# Side-chain changes in a nanobody designed against RsfS

The target was the ribosomal silencing factor RsfS from the Bacteroidota/Chlorobiota group, a bacterial protein that keeps the large and small ribosomal subunits from joining. The site was a largely hydrophobic surface formed by β-strands and the loops and helices beside them, with some acidic residues. Structures were modelled rather than measured, and computation likewise decided whether each change strengthened binding, weakened it or left it alone.

Target sequence: MPSTPKPLSQPRTRKRATSTPAHALAAQAVDAVLDKKAVDVVVMDMRDVSGVADFFVICTGESDRQIKAVAEAVREQVREASGELPWHTEGLDHLQWVLLDYVDVVVHVFEAEKRAFYDLERLWGDAPSEPVPEGGRAADIALLRRASAAETAG

Starting nanobody (VHH) sequence: QVQLVESGGGLVQAGGSLRLSCAASGRTLLIAAMGWFRRAPGKEREFVATILWPNGRTFYTDSVKGRFTISRDHAKNTVSLQMNSLRPEDTAVYYCAAVQTGGDVYSENDYGYWGQGTRVTVSA

Folding the sequences together gives this model.
Amino acid sequence: MPSTPKPLSQPRTRKRATSTPAHALAAQAVDAVLDKKAVDVVVMDMRDVSGVADFFVICTGESDRQIKAVAEAVREQVREASGELPWHTEGLDHLQWVLLDYVDVVVHVFEAEKRAFYDLERLWGDAPSEPVPEGGRAADIALLRRASAAETAG
Amino acid sequence: QVQLVESGGGLVQAGGSLRLSCAASGRTLLIAAMGWFRRAPGKEREFVATILWPNGRTFYTDSVKGRFTISRDHAKNTVSLQMNSLRPEDTAVYYCAAVQTGGDVYSENDYGYWGQGTRVTVSA
């Protein structure tokens, strides 16, 4: 009689331990930064130019107080919407460039001067990018709509 | 979480050249810049050169300008330091380092990831 359960046939991967689709996570982050009035919000589709993340969400805060509020809003609203927490966070000590790393989605909250200095969009200029339109929300971002159905199958 | 491994150090005569290499592994999209610091015997560690990961801009300390060239290879996740016209004063342990977000590329304290170092000795 086979009474011993078989061991798992493949190792667990950290990227598949959370089930929130990347475009949904990015959409939650976009709406969170907009709720705190971040400006120049851009979504970059990293999937065809990088193997490490699916999307960047990039935005600007106009003061260190606003940058902190934006980062906290992302963390709180993403947690409320999907239970996700950042795997890693950097930059909270200086509030000039805060990074919230959700593995598939990386959120960048910059002060304007640091954003211009590093110019992430130039390095990744081949990546499709889409600004949030004036008065818009995550639902207005075409890059985030189509991938939703494909991610739920995986 | 990024790991940095240097290679290419050694002994060379004054006027000679060496090429240092640094391989980054792990989550390299989080690196804003990679560069080199050095520590000569009895001295504090000092900035040598850095290259911004997003746009490739380069920065050098004055004493190495025109002699050292920093470059990156996106496909290999490596940074190289070509060191020409070496002087005995360039003798040091050279450390690869990476700037995390919010950092000043010249400030040692803003580099959050470090290699173990590779020794360069320039004989007279």

Residues were numbered sequentially along each chain, not by an antibody scheme. In the starting model, the binder's CDR1 lay against target V52, F56 and L99, and its R27 formed a salt bridge with target D101. CDR2 covered the target's helical residues F117, Y118, L120 and L123, while CDR3 met its strand residues E90, W97 and L99. Each step changed the working design, meaning the best binder up to that point.

## Step 1: Q100->S

Q100->S in CDR3 was predicted to be helpful and was carried forward. The glutamine had only rested against target E90, whereas serine formed a hydrogen bond to it. The short side chain probably placed a donor near the carboxylate with less flexibility to lose on binding.

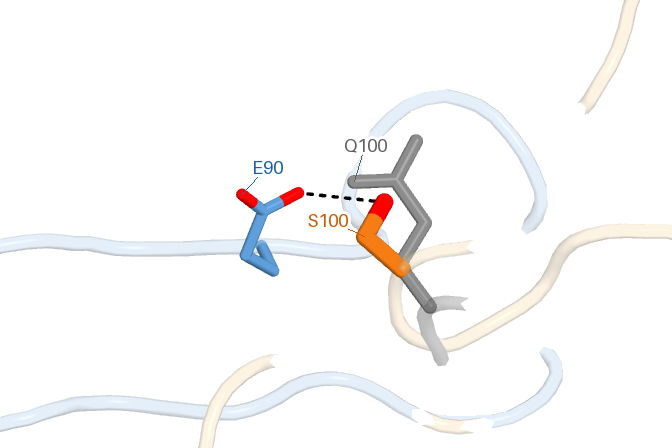
Close-up of Q100->S, with the old side chain in gray, the new one in orange and target E90 in blue. In every panel, a dashed line is a polar contact in that particular model; a bond that most other predictions lack is treated as absent in the text.

## Step 2: L52->F

In CDR2, L52->F was predicted to be harmful, so leucine stayed. Both side chains lay against target F117 and Y118, but with phenylalanine, binder P54 and F59 lost touch with target L123 and F117, respectively. Binder Y113 also lost a hydrogen bond to target E90. The larger ring may have crowded its neighbours away from the target.

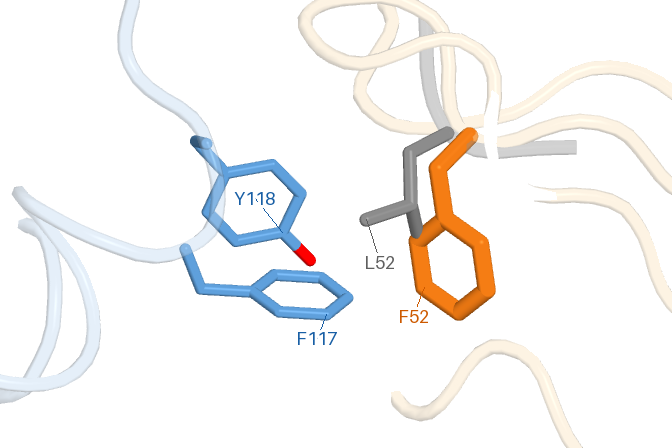
L52->F beside target F117 and Y118.

## Step 3: G102->T

The CDR3 change G102->T was predicted to be very harmful and was dropped. Glycine had only grazed target H94 and W97, yet the threonine variant could not be placed reliably on the target. The position may have lacked room for a side chain, or needed a backbone conformation that favors glycine.

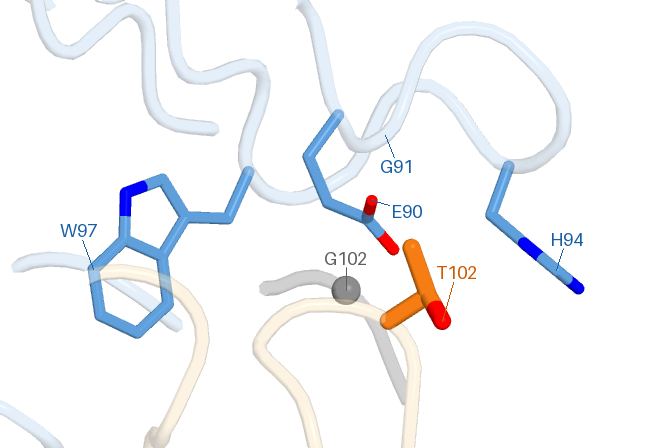
G102->T with target E90, G91, H94 and W97.

## Step 4: W53->M

W53->M in CDR2 was predicted to be harmless but brought no gain, and the working design kept tryptophan. Either residue made only glancing contact with target L123, although with methionine, binder P54 gained a backbone hydrogen bond to that leucine. The indole ring apparently supplied little that another hydrophobic group could not.

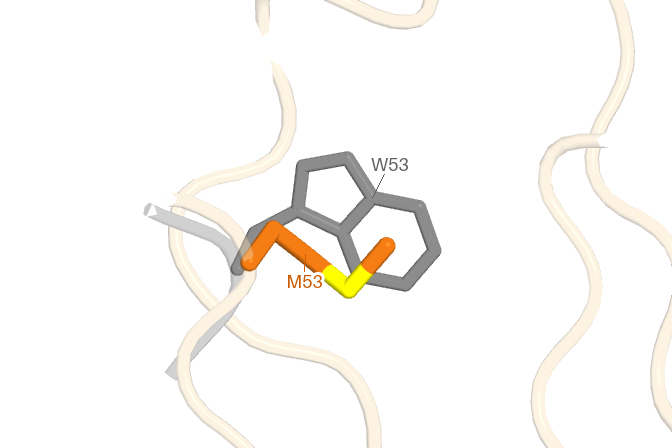
W53->M, with no target residue near enough to be drawn.

## Step 5: L29->G

Predicted to be very harmful, L29->G in CDR1 was discarded. Leucine had sat against target V52, and without it no dependable binding arrangement emerged. Glycine probably both removed a hydrophobic anchor and loosened the loop.

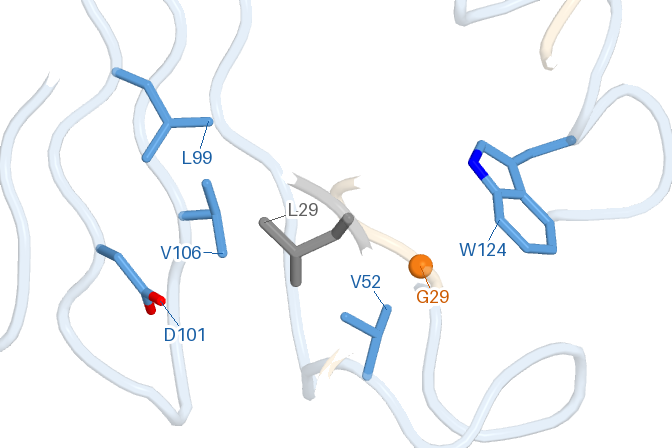
L29->G among target V52, L99, D101, V106 and W124.

## Step 6: G102->Y

G102->Y was predicted to be severely harmful, and glycine remained in CDR3. Its light contact with target H94 and W97 gave way to an uncertain model of the complex. Tyrosine can stack with such rings, but the similar result with threonine suggested that this position depended on glycine's small size or backbone freedom.

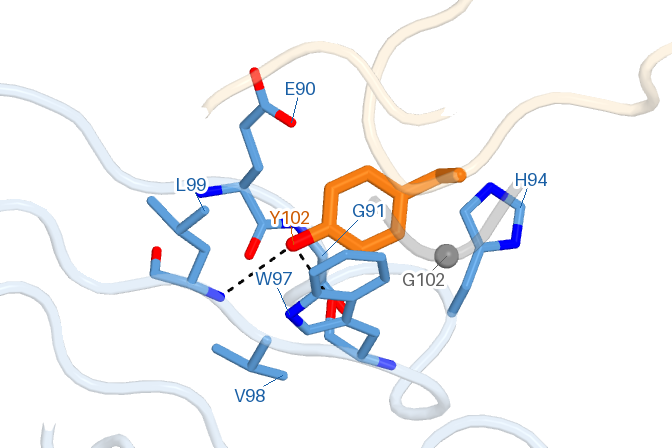
G102->Y with nearby target residues, including E90, H94, W97 and L99.

## Step 7: T101->Y

At the adjacent CDR3 position, T101->Y was predicted to be harmful and was not kept. Tyrosine touched target W97 and L99 just as threonine had, while the hydrogen bond from binder Y113 to target E90 disappeared. The extra bulk found no new partner and may have disturbed the fit of the loop on the strands.

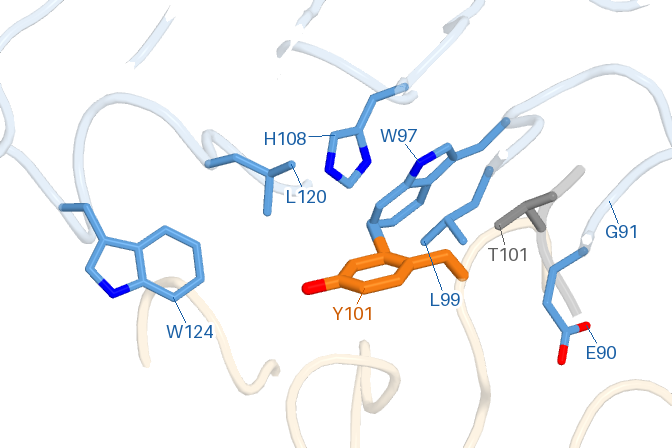
T101->Y amid target residues including E90, W97, L99 and H108.

## Step 8: R57->S

The prediction for R57->S in CDR2 was that it was harmless, with no advantage, so it was not adopted. Arginine had leaned on target F117, whereas serine made no lasting contact with the target. The arginine's contact therefore seemed to offer little net benefit.

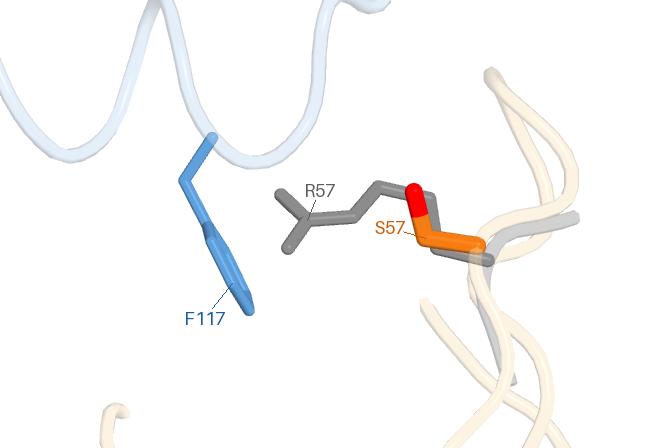
R57->S next to target F117.

## Step 9: L29->I

L29->I in CDR1 was also predicted to be harmless, and the working design was left as it was. Isoleucine preserved the contact with target V52 and added target F56, without a clear gain. Set against the glycine result, this suggested that the position needed a hydrophobic side chain but accepted more than one shape.

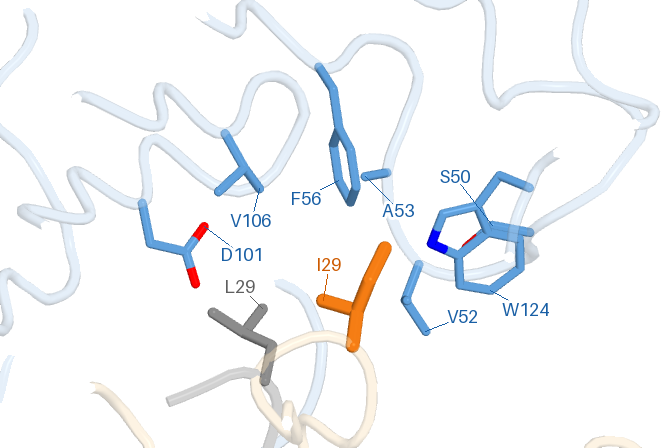
L29->I surrounded by target residues including V52, F56 and V106.

## Step 10: L52->D

L52->D in CDR2 was predicted to be very harmful and was set aside. Leucine had covered target F117 and Y118, but the aspartate variant had no well-defined placement. Burying a carboxylate against these aromatic rings would probably have stripped it of water without offering a compensating charge.

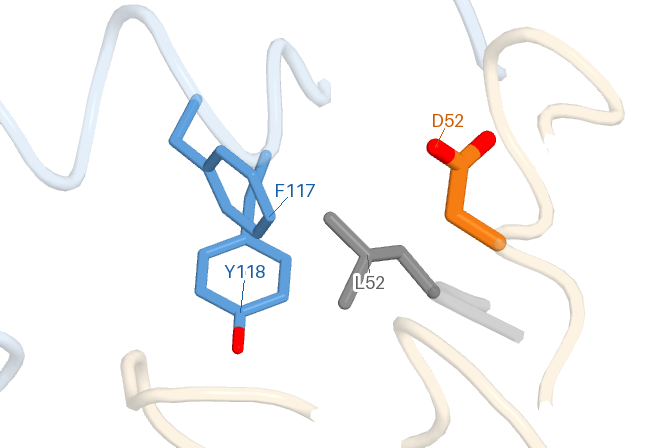
L52->D alongside target F117 and Y118.

## Step 11: R57->L

R57->L in CDR2 was predicted to be helpful and joined S100 in the working design. Leucine only brushed target F117, which arginine had contacted more fully, but binder Y106 now settled against that ring. Binder P54 lost its contact with target L123, and binder Y113 its hydrogen bond to target E90. Since serine had brought no gain, removing the charge alone seemed insufficient. Leucine may have improved the nonpolar surroundings of F117, though the contacts did not settle the cause.

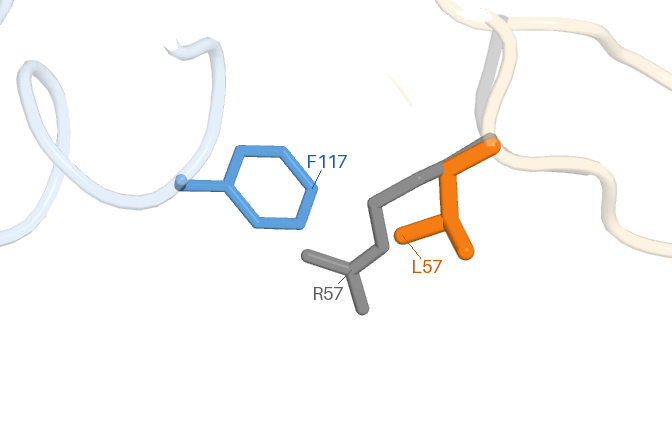
R57->L near target F117.

## Step 12: T101->V

Threonine stayed in CDR3 after T101->V was predicted to be harmful. In this working design it touched target W97, whereas valine touched both W97 and L99, so the contacts did not explain the decline. The two residues are nearly alike in shape, which pointed to a role for the hydroxyl. Binder T101 had hydrogen-bonded to the backbone of target W97 in the starting model, although that bond was not evident here.

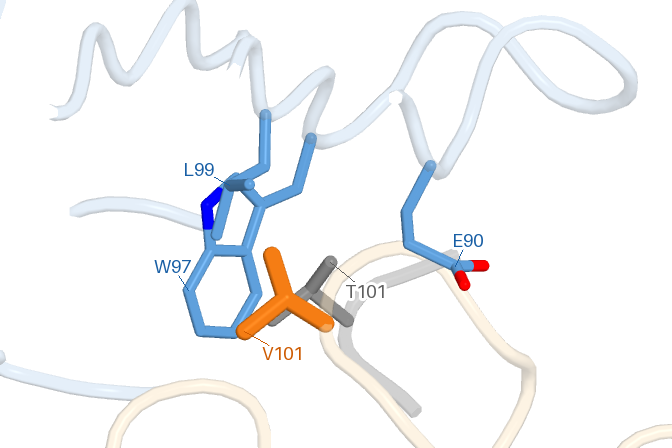
T101->V with target E90, W97 and L99.

## Step 13: L29->V

In CDR1, L29->V was predicted to be very helpful, and it entered the working design. Leucine had at this stage contacted target V52, L99 and V106. Valine kept V52 and V106 and exchanged L99 for F56, while binder R27 gained a contact with target V52. Isoleucine had also reached F56 without benefit, albeit in an earlier working design, so that contact alone was an unlikely explanation. The smaller valine may have let the loop sit closer while retaining the anchor that glycine lacked.

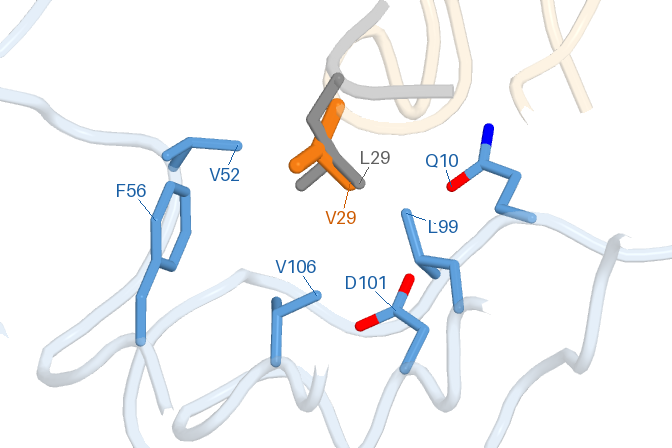
L29->V among target residues including V52, F56, L99 and V106.

## Step 14: W53->R

W53->R in CDR2 was predicted to be strongly harmful and was rejected. Arginine pressed against target L123, which tryptophan had only skimmed, and the binder shifted on the target. Binder R27, P54 and T101 picked up contacts with target V103, D119 and E90, respectively. However, binder R27 and V29 lost their packing against target V52 and V106, and binder N55 lost its hydrogen bond to the backbone of target Y118. Because methionine had been tolerated, a charge beside a hydrophobic surface was a likelier cause than loss of the ring.

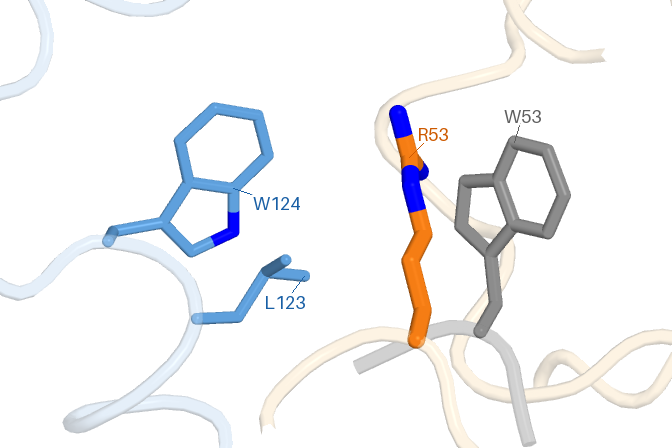
W53->R beside target L123 and W124.

## Step 15: T101->V

Repeated with V29 in place, T101->V was again predicted to be harmful and was not retained. Valine kept threonine's contacts with target W97 and L99 and added E90, but binder A32 no longer lay against target W97, nor binder S100 against E90. The result supported the inference that a small polar residue suited this position better than a purely hydrophobic one.

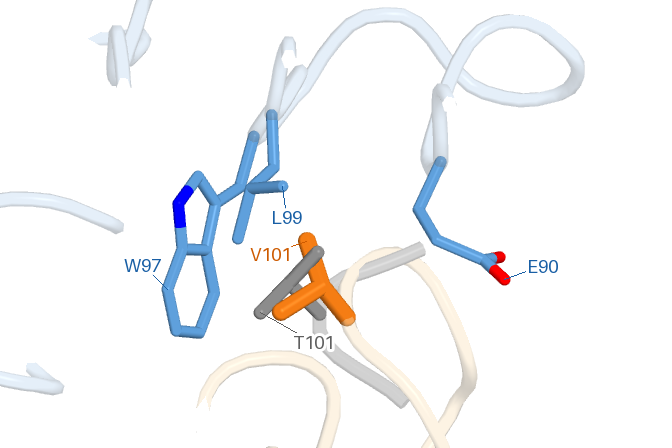
T101->V shown against target E90, W97 and L99.

## The final design: L29->V + R57->L + Q100->S

The best design carried L29->V + R57->L + Q100->S. It was predicted to bind far better than the starting nanobody, and its interface was modelled with confidence.

Final sequence: QVQLVESGGGLVQAGGSLRLSCAASGRTVLIAAMGWFRRAPGKEREFVATILWPNGLTFYTDSVKGRFTISRDHAKNTVSLQMNSLRPEDTAVYYCAAVSTGGDVYSENDYGYWGQGTRVTVSA

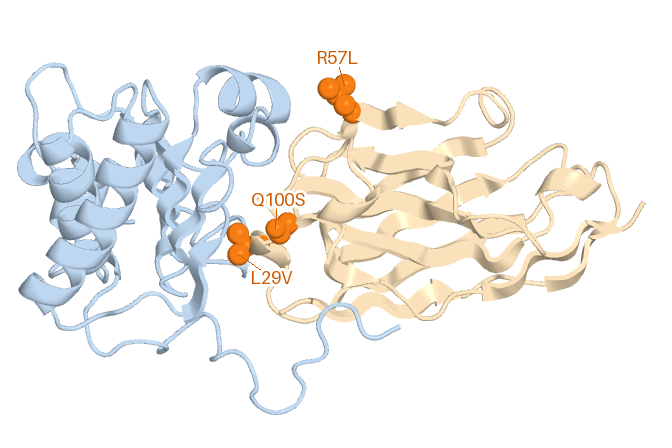
The whole final complex, with the target in pale blue, the binder in pale orange and the side chains changed by L29->V + R57->L + Q100->S as orange spheres.

## What the predictions favored against RsfS

In the binder's CDR1, the predictions favored a compact hydrophobic residue at position 29, with valine the best tried against target V52, F56 and V106. Binder R27 paired with target D101 and hydrogen-bonded to the backbone of V52 and V103, while binder L30 and A32 covered target H88, L99, W97 and Y118. These supporting positions were never varied.

In CDR2, they favored leucine at position 52, against target F117 and Y118, leucine at 57 and a nonpolar residue at 53. The untested binder residues P54, N55 and F59, with V105 and Y106 from CDR3, also surrounded that aromatic pair. In CDR3, they favored small residues along the target's strands: serine at 100 to hydrogen-bond with E90, threonine at 101 against W97 and L99, and glycine at 102.

The choices to avoid, according to the predictions, were glycine at binder position 29, phenylalanine or aspartate at 52, arginine at 53, tyrosine or valine at 101, and threonine or tyrosine at 102. Overall, the modelled site preferred modest, well-fitting side chains to added bulk or new charges on its hydrophobic surface.